Target, a flavodoxin family protein from Bacillota: MKTMIVREYNTVMLPDSYLLDLNTHQIKGCCGCWTCWWKTPGRCIHHDLDCFYHHYITAEKVTFYLTVSQGFISANLKTLFDRMIPLFLPYTNYGSGESMHDPRYERYPDIEIYYQDTFFNTAEKQIFEDYLQRTFYQFHSKTIHLTGETPGVRS

Starting minibinder: YDRRLYEEIVERASKQPGMSEEEARRKLDLVLSRAGASNELLEFILRALRNGRHIFNFFFFFF

The predicted pose of the binder on its target:
Amino acid sequence: MKTMIVREYNTVMLPDSYLLDLNTHQIKGCCGCWTCWWKTPGRCIHHDLDCFYHHYITAEKVTFYLTVSQGFISANLKTLFDRMIPLFLPYTNYGSGESMHDPRYERYPDIEIYYQDTFFNTAEKQIFEDYLQRTFYQFHSKTIHLTGETPGVRS
Amino acid sequence: YDRRLYEEIVERASKQPGMSEEEARRKLDLVLSRAGASNELLEFILRALRNGRHIFNFFFFFF
């Protein structure tokens, strides 16, 4: 029942869901300082995502509402992904057949992604979806579902 | 910082899958430039490597 929403456009709010709005919440870029890995394990020096980290790791499902920017993910979403490193360990392993960070926690949320499908061709859409699938696999999510939505239906 | 710690890190890291000595030096230099060059950080990294952990292959997924 614990859920969380990350959005880049307005959507219907769910009761009891924590919201991160990427258009209004200023997220500082990761500076590569490693503080979250060795000085204060699990805690970033910026503190602008402290509530996000807590709700992300305690949620059963996190739902993303994404826009497509120049055929790919937005700069704001990329910044958020860079800032996810406190949720993992600095150590990697190849047990899955590729390099993956060891998990810091015992479980990670299921991921549901809605995106405004503005792609002109299937190859770009495939690259976008594959990237997101791989990203959340690297973030140790077991279930990752993507749904493209036709832009402008809600007007 | 202690050059002996640096060189042991490079030696051990270069034995990781897909890691050359040249790449290990480049990645360690990058980490030190951003996180600060200190013996404490080098000892943290070296402890992981001495315990058989892999450490530098993360940059492609987060930066």
């Amino acid at each position: 029942m614990k859920t969380m929403i990350v959005r880049e456009y307005n959507t219907v709010m769910l009761p009891d869901s924590y919201l991160l709005d990427l258009n209004t919440h200023q997220i500082k870029g990761c500076c590569g300082c490693w503080t979250c890995w060795w000085k204060t394990p699990g805690r970033c020096i910026h503190h602008d995502l402290d509530c996000f980290y807590h709700h992300y790791i305690t949620a059963e499902k996190v739902t993303f509402y994404l826009t497509v920017s120049q055929g790919f993910i937005s700069a704001n979403l990329k910044t958020l992904f860079d800032r996810m490193i406190p949720l993992f360990l600095p150590y990697t392993n190849y047990g899955s057949g590729e390099s993956m960070h060891d998990p810091r926690y015992e479980r990670y949320p299921d991921i549901e992604i809605y995106y405004q499908d503005t792609f002109f061709n299937t190859a770009e859409k495939q690259i976008f979806e594959d990237y997101l699938q791989r990203t959340f696999y690297q973030f140790h999510s077991k279930t990752i579902h993507l749904t493209g939505e036709t832009p402008g239906v809600r007007s | 910082y202690d050059r002996r710690l640096y060189e042991e890190i490079v030696e051990r890291a270069s034995k990781q899958p897909g890691m050359s000595e040249e790449e290990a030096r480049r990645k360690l230099d990058l980490v030190l430039s951003r996180a600060g060059a200190s013996n404490e950080l080098l000892e943290f990294i070296l402890r992981a490597l001495r315990n058989g952990r892999h450490i530098f292959n993360f940059f492609f997924f987060f930066f």

All structures here are computed, and every gain, loss or preservation of binding is a prediction rather than a measurement.

## Step 1: position 53

R53->V, in the binder's C-terminal loop, is predicted to weaken the interaction with the target. R53 lies against target Y91 and forms a salt bridge with target D102, whereas the valine variant has no reliably modelled binding mode. Valine is short and uncharged, so it probably cannot replace either interaction. The starting design remains the parent sequence.

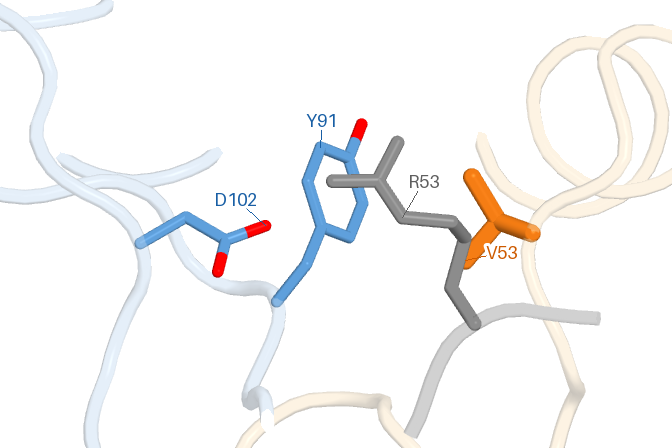
R53->V near target Y91 and D102, with the old side chain in gray, the new one in orange and target residues in blue. Throughout, dashed lines are the polar contacts of just the one model drawn; some don't hold up in repeat predictions, and the text doesn't count them.

## Step 2: positions 53, 54, 55 and 57

Following R53->H, H54->F, I55->F and N57->F, the binder is predicted to bind far more weakly. In the parent, R53 engages target Y91 and D102, H54 pairs its backbone with target T92, and I55 touches target W34. H54 also contacts target Y94, to which N57 is hydrogen bonded. The variant cannot be placed with confidence. A run of rings may crowd this loop while removing useful polar groups, but no single mutation can be blamed. None is kept.

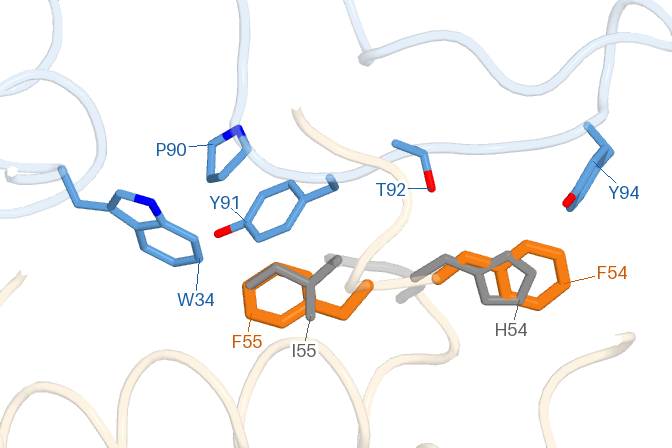
H54->F and I55->F with target W34, P90, Y91, T92 and Y94.

## Step 3: positions 41, 44, 56 and 59

This step combines L41->F and F44->Y in helix 3 with F56->L and F59->H in the loop. Predicted affinity improves. F41 retains the leucine's contact with target W38 and also reaches target W34. Y44 stays against both tryptophans and gives up target P90 and Y91, but hydrogen bonds to the backbone of target W37, as its new hydroxyl would allow. L56 touches target W34, as F56 did.

F59 had no persistent contact, whereas H59 rests against target S99, hydrogen bonds to its side chain and backbone, and uses its own backbone to bond to target H101. Elsewhere, binder I55 gains target P90, while binder I45, H54 and F63 lose contact with target W34, Y94 and G32, respectively. The added hydrogen bonds and aromatic packing plausibly help, although this step cannot divide the credit. All four mutations enter the parent sequence.

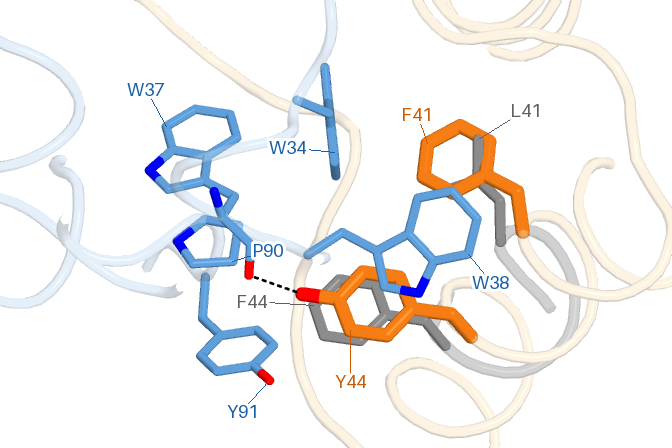
F44->Y and L41->F with target W34, W37, W38, P90 and Y91.

## Step 4: positions 31, 35, 44 and 48

The variant carrying V31->S, A35->H, Y44->V and A48->Y looks, in the model, like a much worse binder than the parent sequence. In helix 2, V31 and A35 originally meet target W34, with A35 also touching target C33. In helix 3, Y44 covers target W34 and W38, and A48 meets target Y91. No dependable complex emerges for the variant. Shrinking two side chains while enlarging two others may spoil the fit of both helices. The set is discarded.

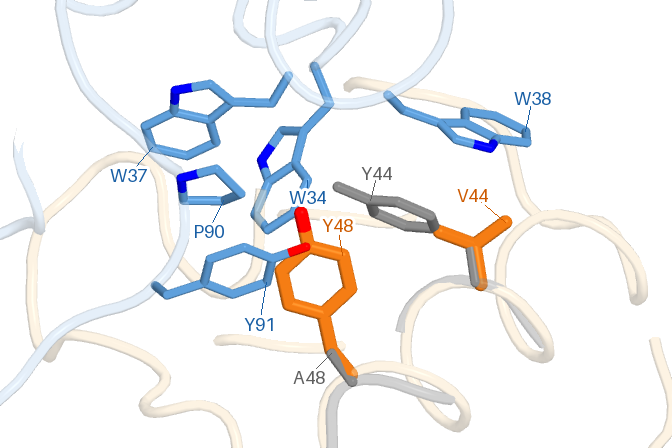
Y44->V and A48->Y, overlaid on the parent's pose, with target W34, W37, W38, P90 and Y91.

## Step 5: position 31

V31->W in helix 2 weakens the predicted interaction. The tryptophan keeps the valine's contact with target W34 and adds target G32. Binder I45 and F58 gain contacts with target W34 and H101, respectively, but the backbone hydrogen bond from binder H59 to target H101 disappears. The large ring may shift the binder enough to disturb its loop. V31 is retained.

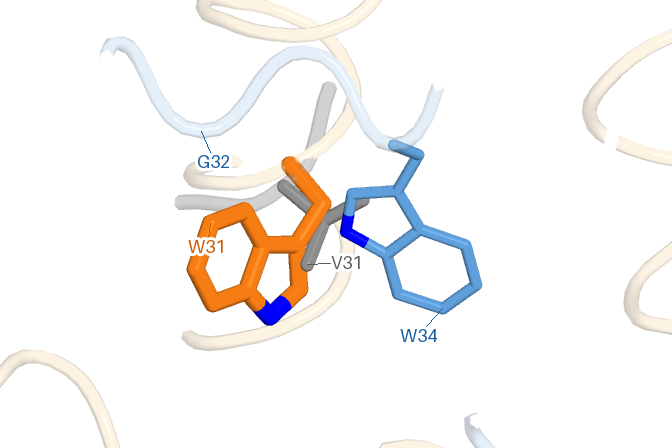
V31->W beside target G32 and W34.

## Step 6: position 35

Following A35->H, also in helix 2, the binder is expected to bind more weakly. Alanine sits against target C33 and W34. Histidine keeps C33, hydrogen bonds to its backbone and exchanges W34 for target W38, while binder I45 picks up W34. These contacts do not readily explain the decline, though a polar ring may be costly to fit where a methyl group sufficed. A35 stays.

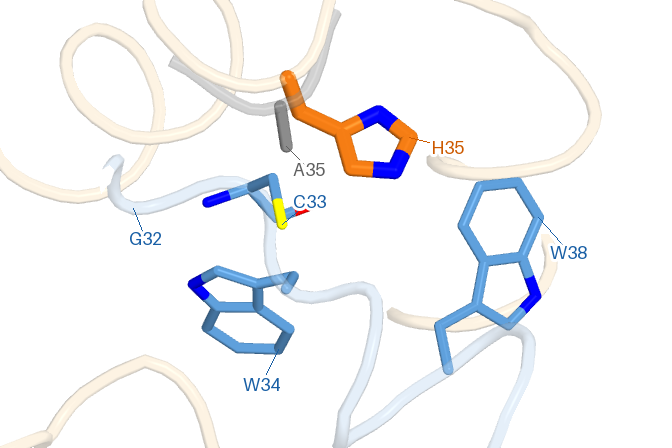
A35->H with target G32, C33, W34 and W38.

## Step 7: position 44

With Y44->K in helix 3, computed affinity worsens sharply. Y44 lies against target W34 and W38 and hydrogen bonds to the backbone of target W37, while the lysine variant has no trustworthy pose. A flexible, charged chain is probably a poor substitute for a flat ring among these tryptophans. The parent sequence is unchanged.

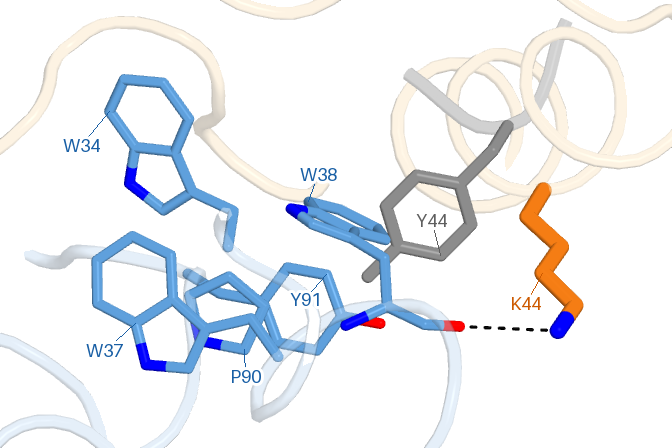
Y44->K with target W34, W37, W38, P90 and Y91.

## Step 8: position 40

The E40->S variant is predicted to be a far worse binder than the parent sequence. From helix 3, E40 runs alongside target W38 and forms a salt bridge with target K39. With serine, the model finds no convincing placement. Serine lacks both the length and the negative charge, and either could matter. E40 is kept.

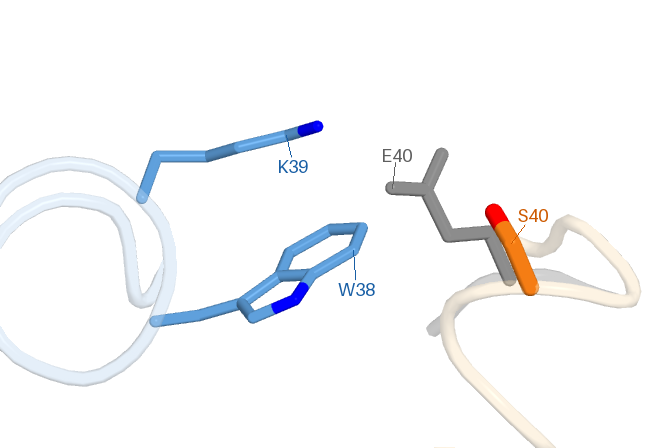
E40->S, overlaid on the parent's pose, with target W38 and K39.

## Step 9: position 55

The loop mutation I55->N greatly weakens the modelled interaction. I55 fits against target W34, P90 and Y91, a largely nonpolar patch, and the binding mode becomes uncertain with asparagine. The two side chains are similar in size, which suggests that hydrophobic character is what this site needs. The mutation is dropped.

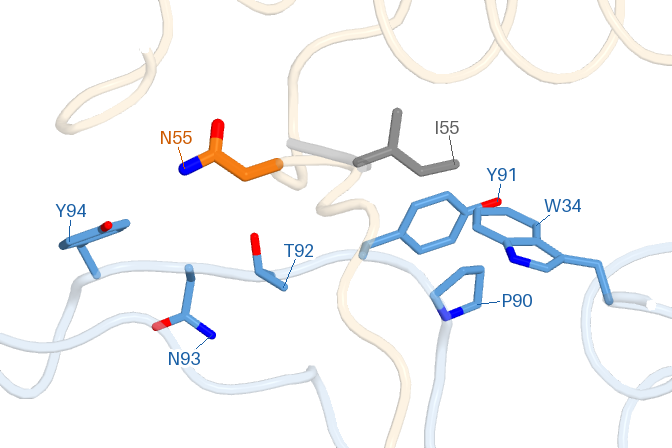
I55->N, overlaid on the parent's pose, with target W34, P90, Y91, T92, N93 and Y94.

## Step 10: positions 40, 44, 53 and 55

Following E40->D, Y44->R, R53->K and I55->S, predicted binding is much weaker. The original residues together cover target W34, W38, K39, P90 and Y91, and the variant yields no reliable complex. Positions 40 and 53 keep their charges, but positions 44 and 55 become charged or polar, as in steps 7 and 9. Those two mutations could account for the result, so it says little about D40 or K53. The parent sequence stands.

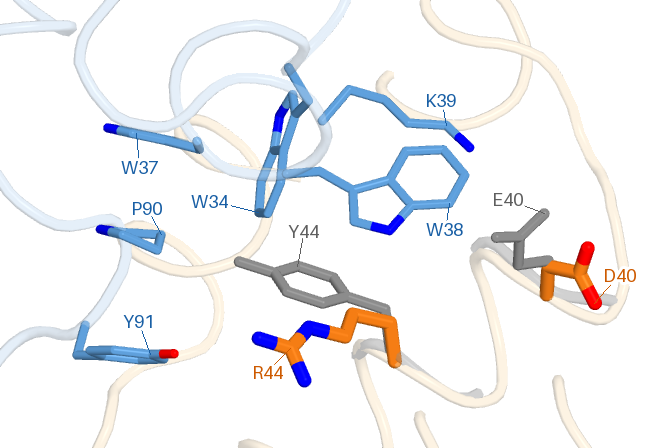
Y44->R and E40->D, overlaid on the parent's pose, with target W34, W37, W38, K39, P90 and Y91.

## Step 11: position 58

With F58->M in the loop, predicted affinity is roughly maintained. F58 touches target W34, and the flexible methionine reaches target W37 and H101 as well. Neighbouring binder H59, however, loses its hydrogen bond to the backbone of target S99 and its own backbone bond to target H101. The gains and losses may cancel. F58 remains in the parent sequence.

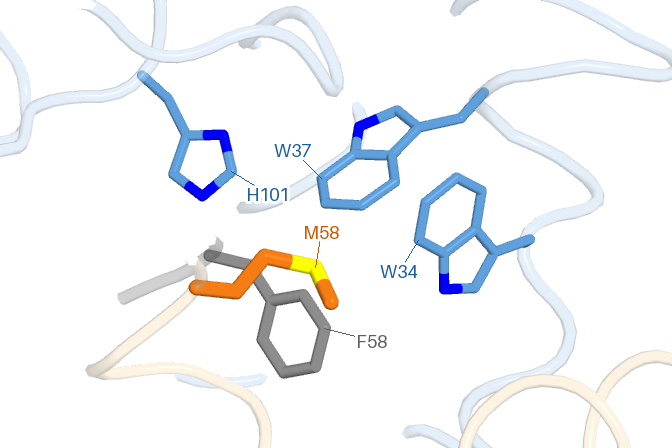
F58->M with target W34, W37 and H101.

## Step 12: position 60

The F60->Y variant looks like neither a better nor a worse binder than the parent sequence in the prediction. From the loop, F60 nestles among target I85, F88, H101 and F139. Y60 makes no lasting contact, and binder H59 loses its backbone hydrogen bond to target H101. The contacts do not explain why these losses cost so little. F60 is retained.

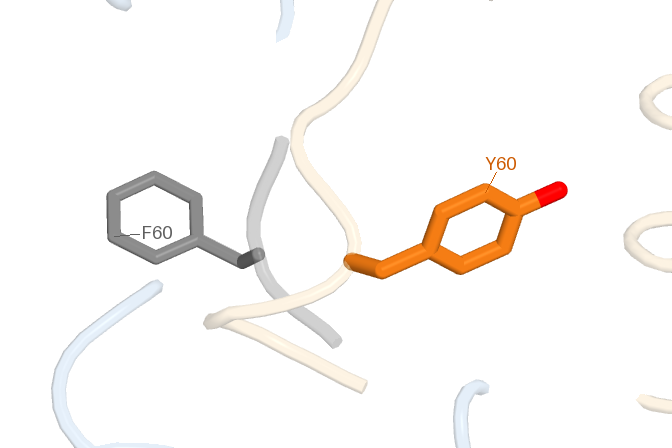
F60->Y, with the parent binder overlaid on the new pose and no target residue near enough to draw.

## Step 13: positions 17, 41, 53 and 59

Together, P17->K, F41->V, R53->V and H59->Y are predicted to weaken the interaction severely. In the parent, loop residue P17 touches target Y94 and bonds to it through the backbone. F41 covers target W34 and W38, R53 meets target Y91, and H59 bonds to target S99 and H101. The variant has no well-supported pose. R53->V was already unfavorable alone, and the smaller residue at 41 and larger ring at 59 may add to the cost. None is carried forward.

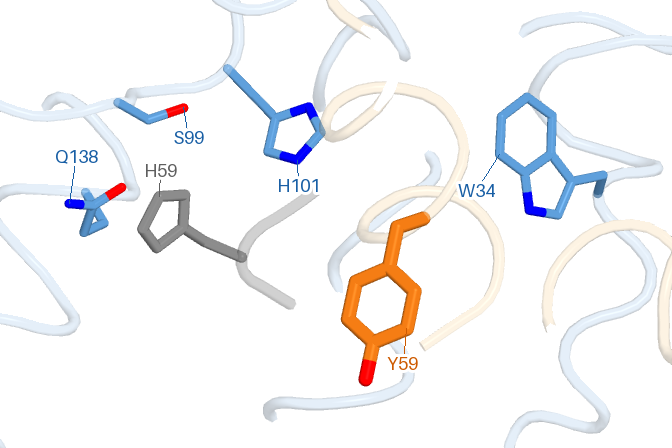
H59->Y, overlaid on the parent's pose, with target W34, S99, H101 and Q138.

## Step 14: position 54

Following H54->N in the loop, the binder is predicted to bind more strongly. The backbone pairing with target T92 survives, and the asparagine side chain adds a hydrogen bond to the backbone of the same residue. Its compact amide appears better placed than the histidine ring to reinforce this pairing. N54 joins the parent sequence.

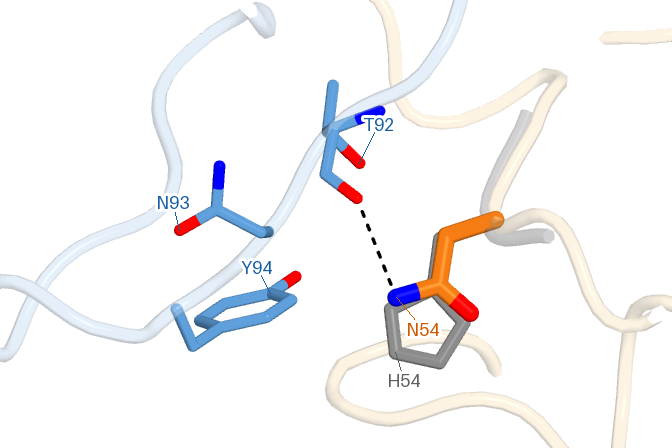
H54->N with target T92, N93 and Y94.

## Step 15: position 40

With E40->M, computed affinity falls steeply. E40 lies against target W38 in the current parent, and the methionine variant cannot be positioned reliably. Methionine offers comparable length without charge. Taken with E40->S, this suggests that the carboxylate matters, perhaps through target K39, although that salt bridge is not present in every model. E40 stays.

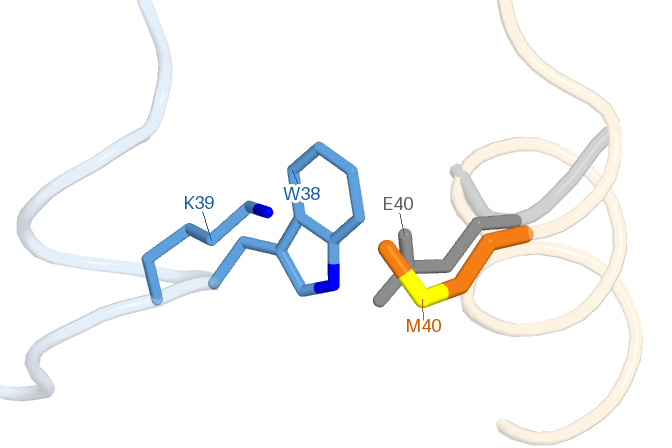
E40->M, overlaid on the parent's pose, with target W38 and K39.

## Step 16: position 59

The H59->F variant, which restores the starting residue, is modelled as a worse binder than the parent sequence. H59 touches and hydrogen bonds to target S99 and H101, whereas F59 merely rests against S99. Binder F58, F60 and F61 lose target W37, F88 and C30, respectively, while binder L56 gains target W34 and binder F62 gains target I85. The histidine's polar ring probably anchors this stretch of loop, supporting a role for it in the step 3 gain. H59 is kept.

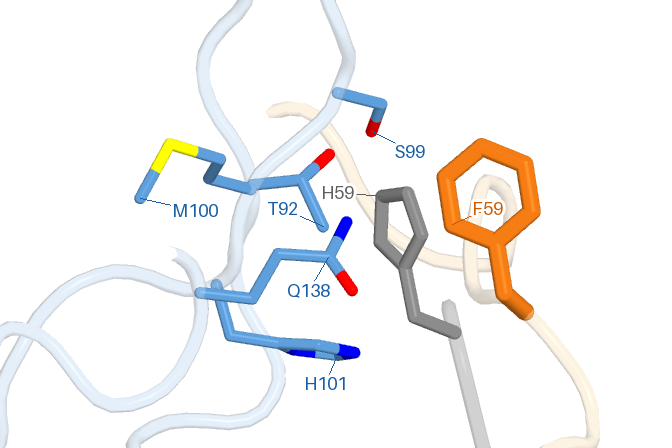
H59->F with target T92, S99, M100, H101 and Q138.

## Step 17: position 57

N57->E in the loop is expected to weaken the interaction markedly. N57 hydrogen bonds to target Y94, and no credible pose is obtained with glutamate. The replacement is longer, is charged and cannot donate a side-chain hydrogen bond, any of which could unsettle the loop. The parent sequence keeps N57.

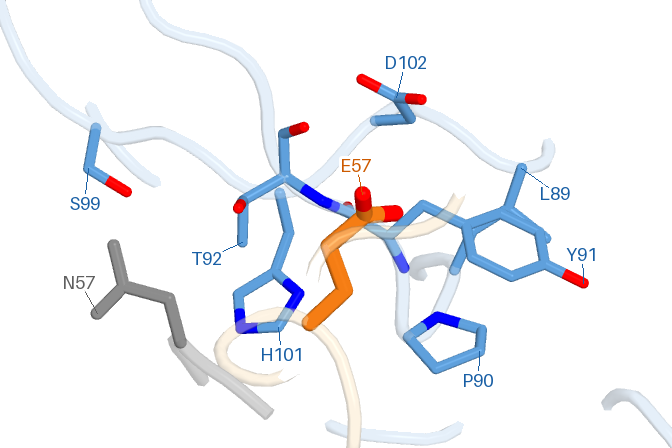
N57->E, overlaid on the parent's pose, with target L89, P90, Y91, T92, S99, H101 and D102.

## Step 18: position 60

Following F60->D, predicted binding is weaker. F60 sits among target W37, I85, F88, H101 and F139, while D60 holds no stable contact. Binder F61 trades target C30 for a backbone hydrogen bond to target K78, and binder F62 gains target I85 and H101. Binder A35 loses target W34, and binder H59 loses a hydrogen bond to target S99. Because Y60 also left the pocket without a clear penalty, the cost here may come from the charge or the loop's rearrangement. F60 is retained.

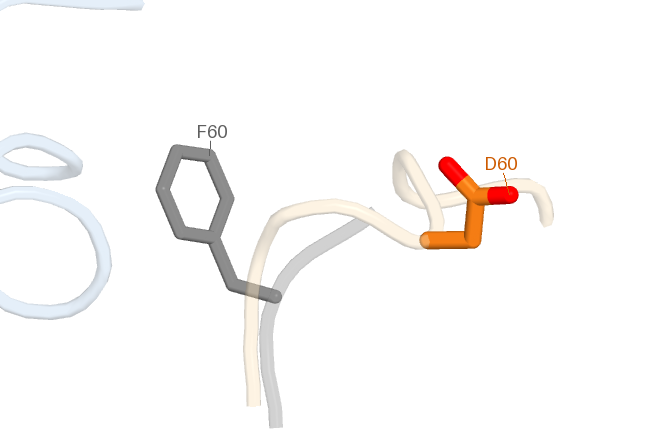
F60->D, with the parent binder overlaid on the new pose and no target residue near enough to draw.

## Step 19: position 23

With E23->V in helix 2, predicted affinity improves greatly. Neither side chain makes sustained contact with the target, so the effect appears indirect. In the binder's loop, the backbone of N54 gains a hydrogen bond to target T92, and N57 gains one to target S99. H59 gains one to target Q138 while losing its bond to the S99 backbone. Removing a charge may alter how the binder settles, but the contacts do not reveal the mechanism. V23 is carried forward.

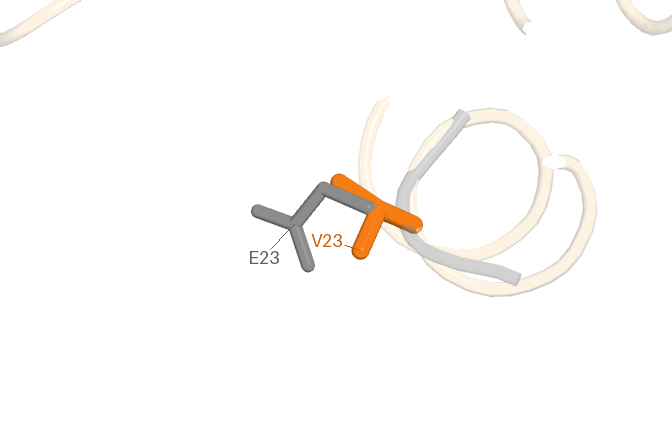
E23->V, with no target residue near enough to draw.

## Final design and target preferences

The best design carries E23->V, L41->F, F44->Y, H54->N, F56->L and F59->H. It has a confidently modelled interface and is predicted to bind far better than the starting design.

Final sequence: YDRRLYEEIVERASKQPGMSEEVARRKLDLVLSRAGASNEFLEYILRALRNGRNILNFHFFFF

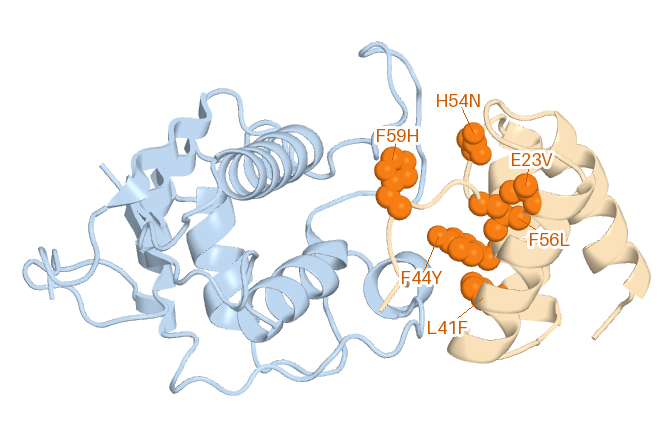
The final complex, with the target in pale blue, the binder in pale orange and side chains that differ from the start as orange spheres.

The predictions favor a binder that covers target W34 and W38 with nonpolar surface. Aromatic residues at binder positions 41 and 44 serve this role, with Y44 also bonding to the backbone of target W37, and hydrophobic I55 links target W34 to P90 and Y91. Around this core, the models prefer small residues at binder positions 31 and 35, glutamate at 40 near target K39, and arginine over valine at 53 beside target Y91.

Along the target's loop, the predictions favor neutral hydrogen-bonding side chains: binder N54 at target T92, N57 at Y94 and S99, and H59 at S99, H101 and Q138. Binder F60, F61 and F63 extend the interface across target C30, W37, I85, F88 and F139, although positions 61 and 63 are untested. Methionine at 58 and tyrosine at 60 are tolerated, and valine is preferred to glutamate at 23, away from the interface.

The changes to avoid, according to these models, are added bulk at 31 or 35, loss of the acid at 40, a positive charge at 44, a polar residue at 55, an acid at 57 or 60, and a purely nonpolar ring at 59.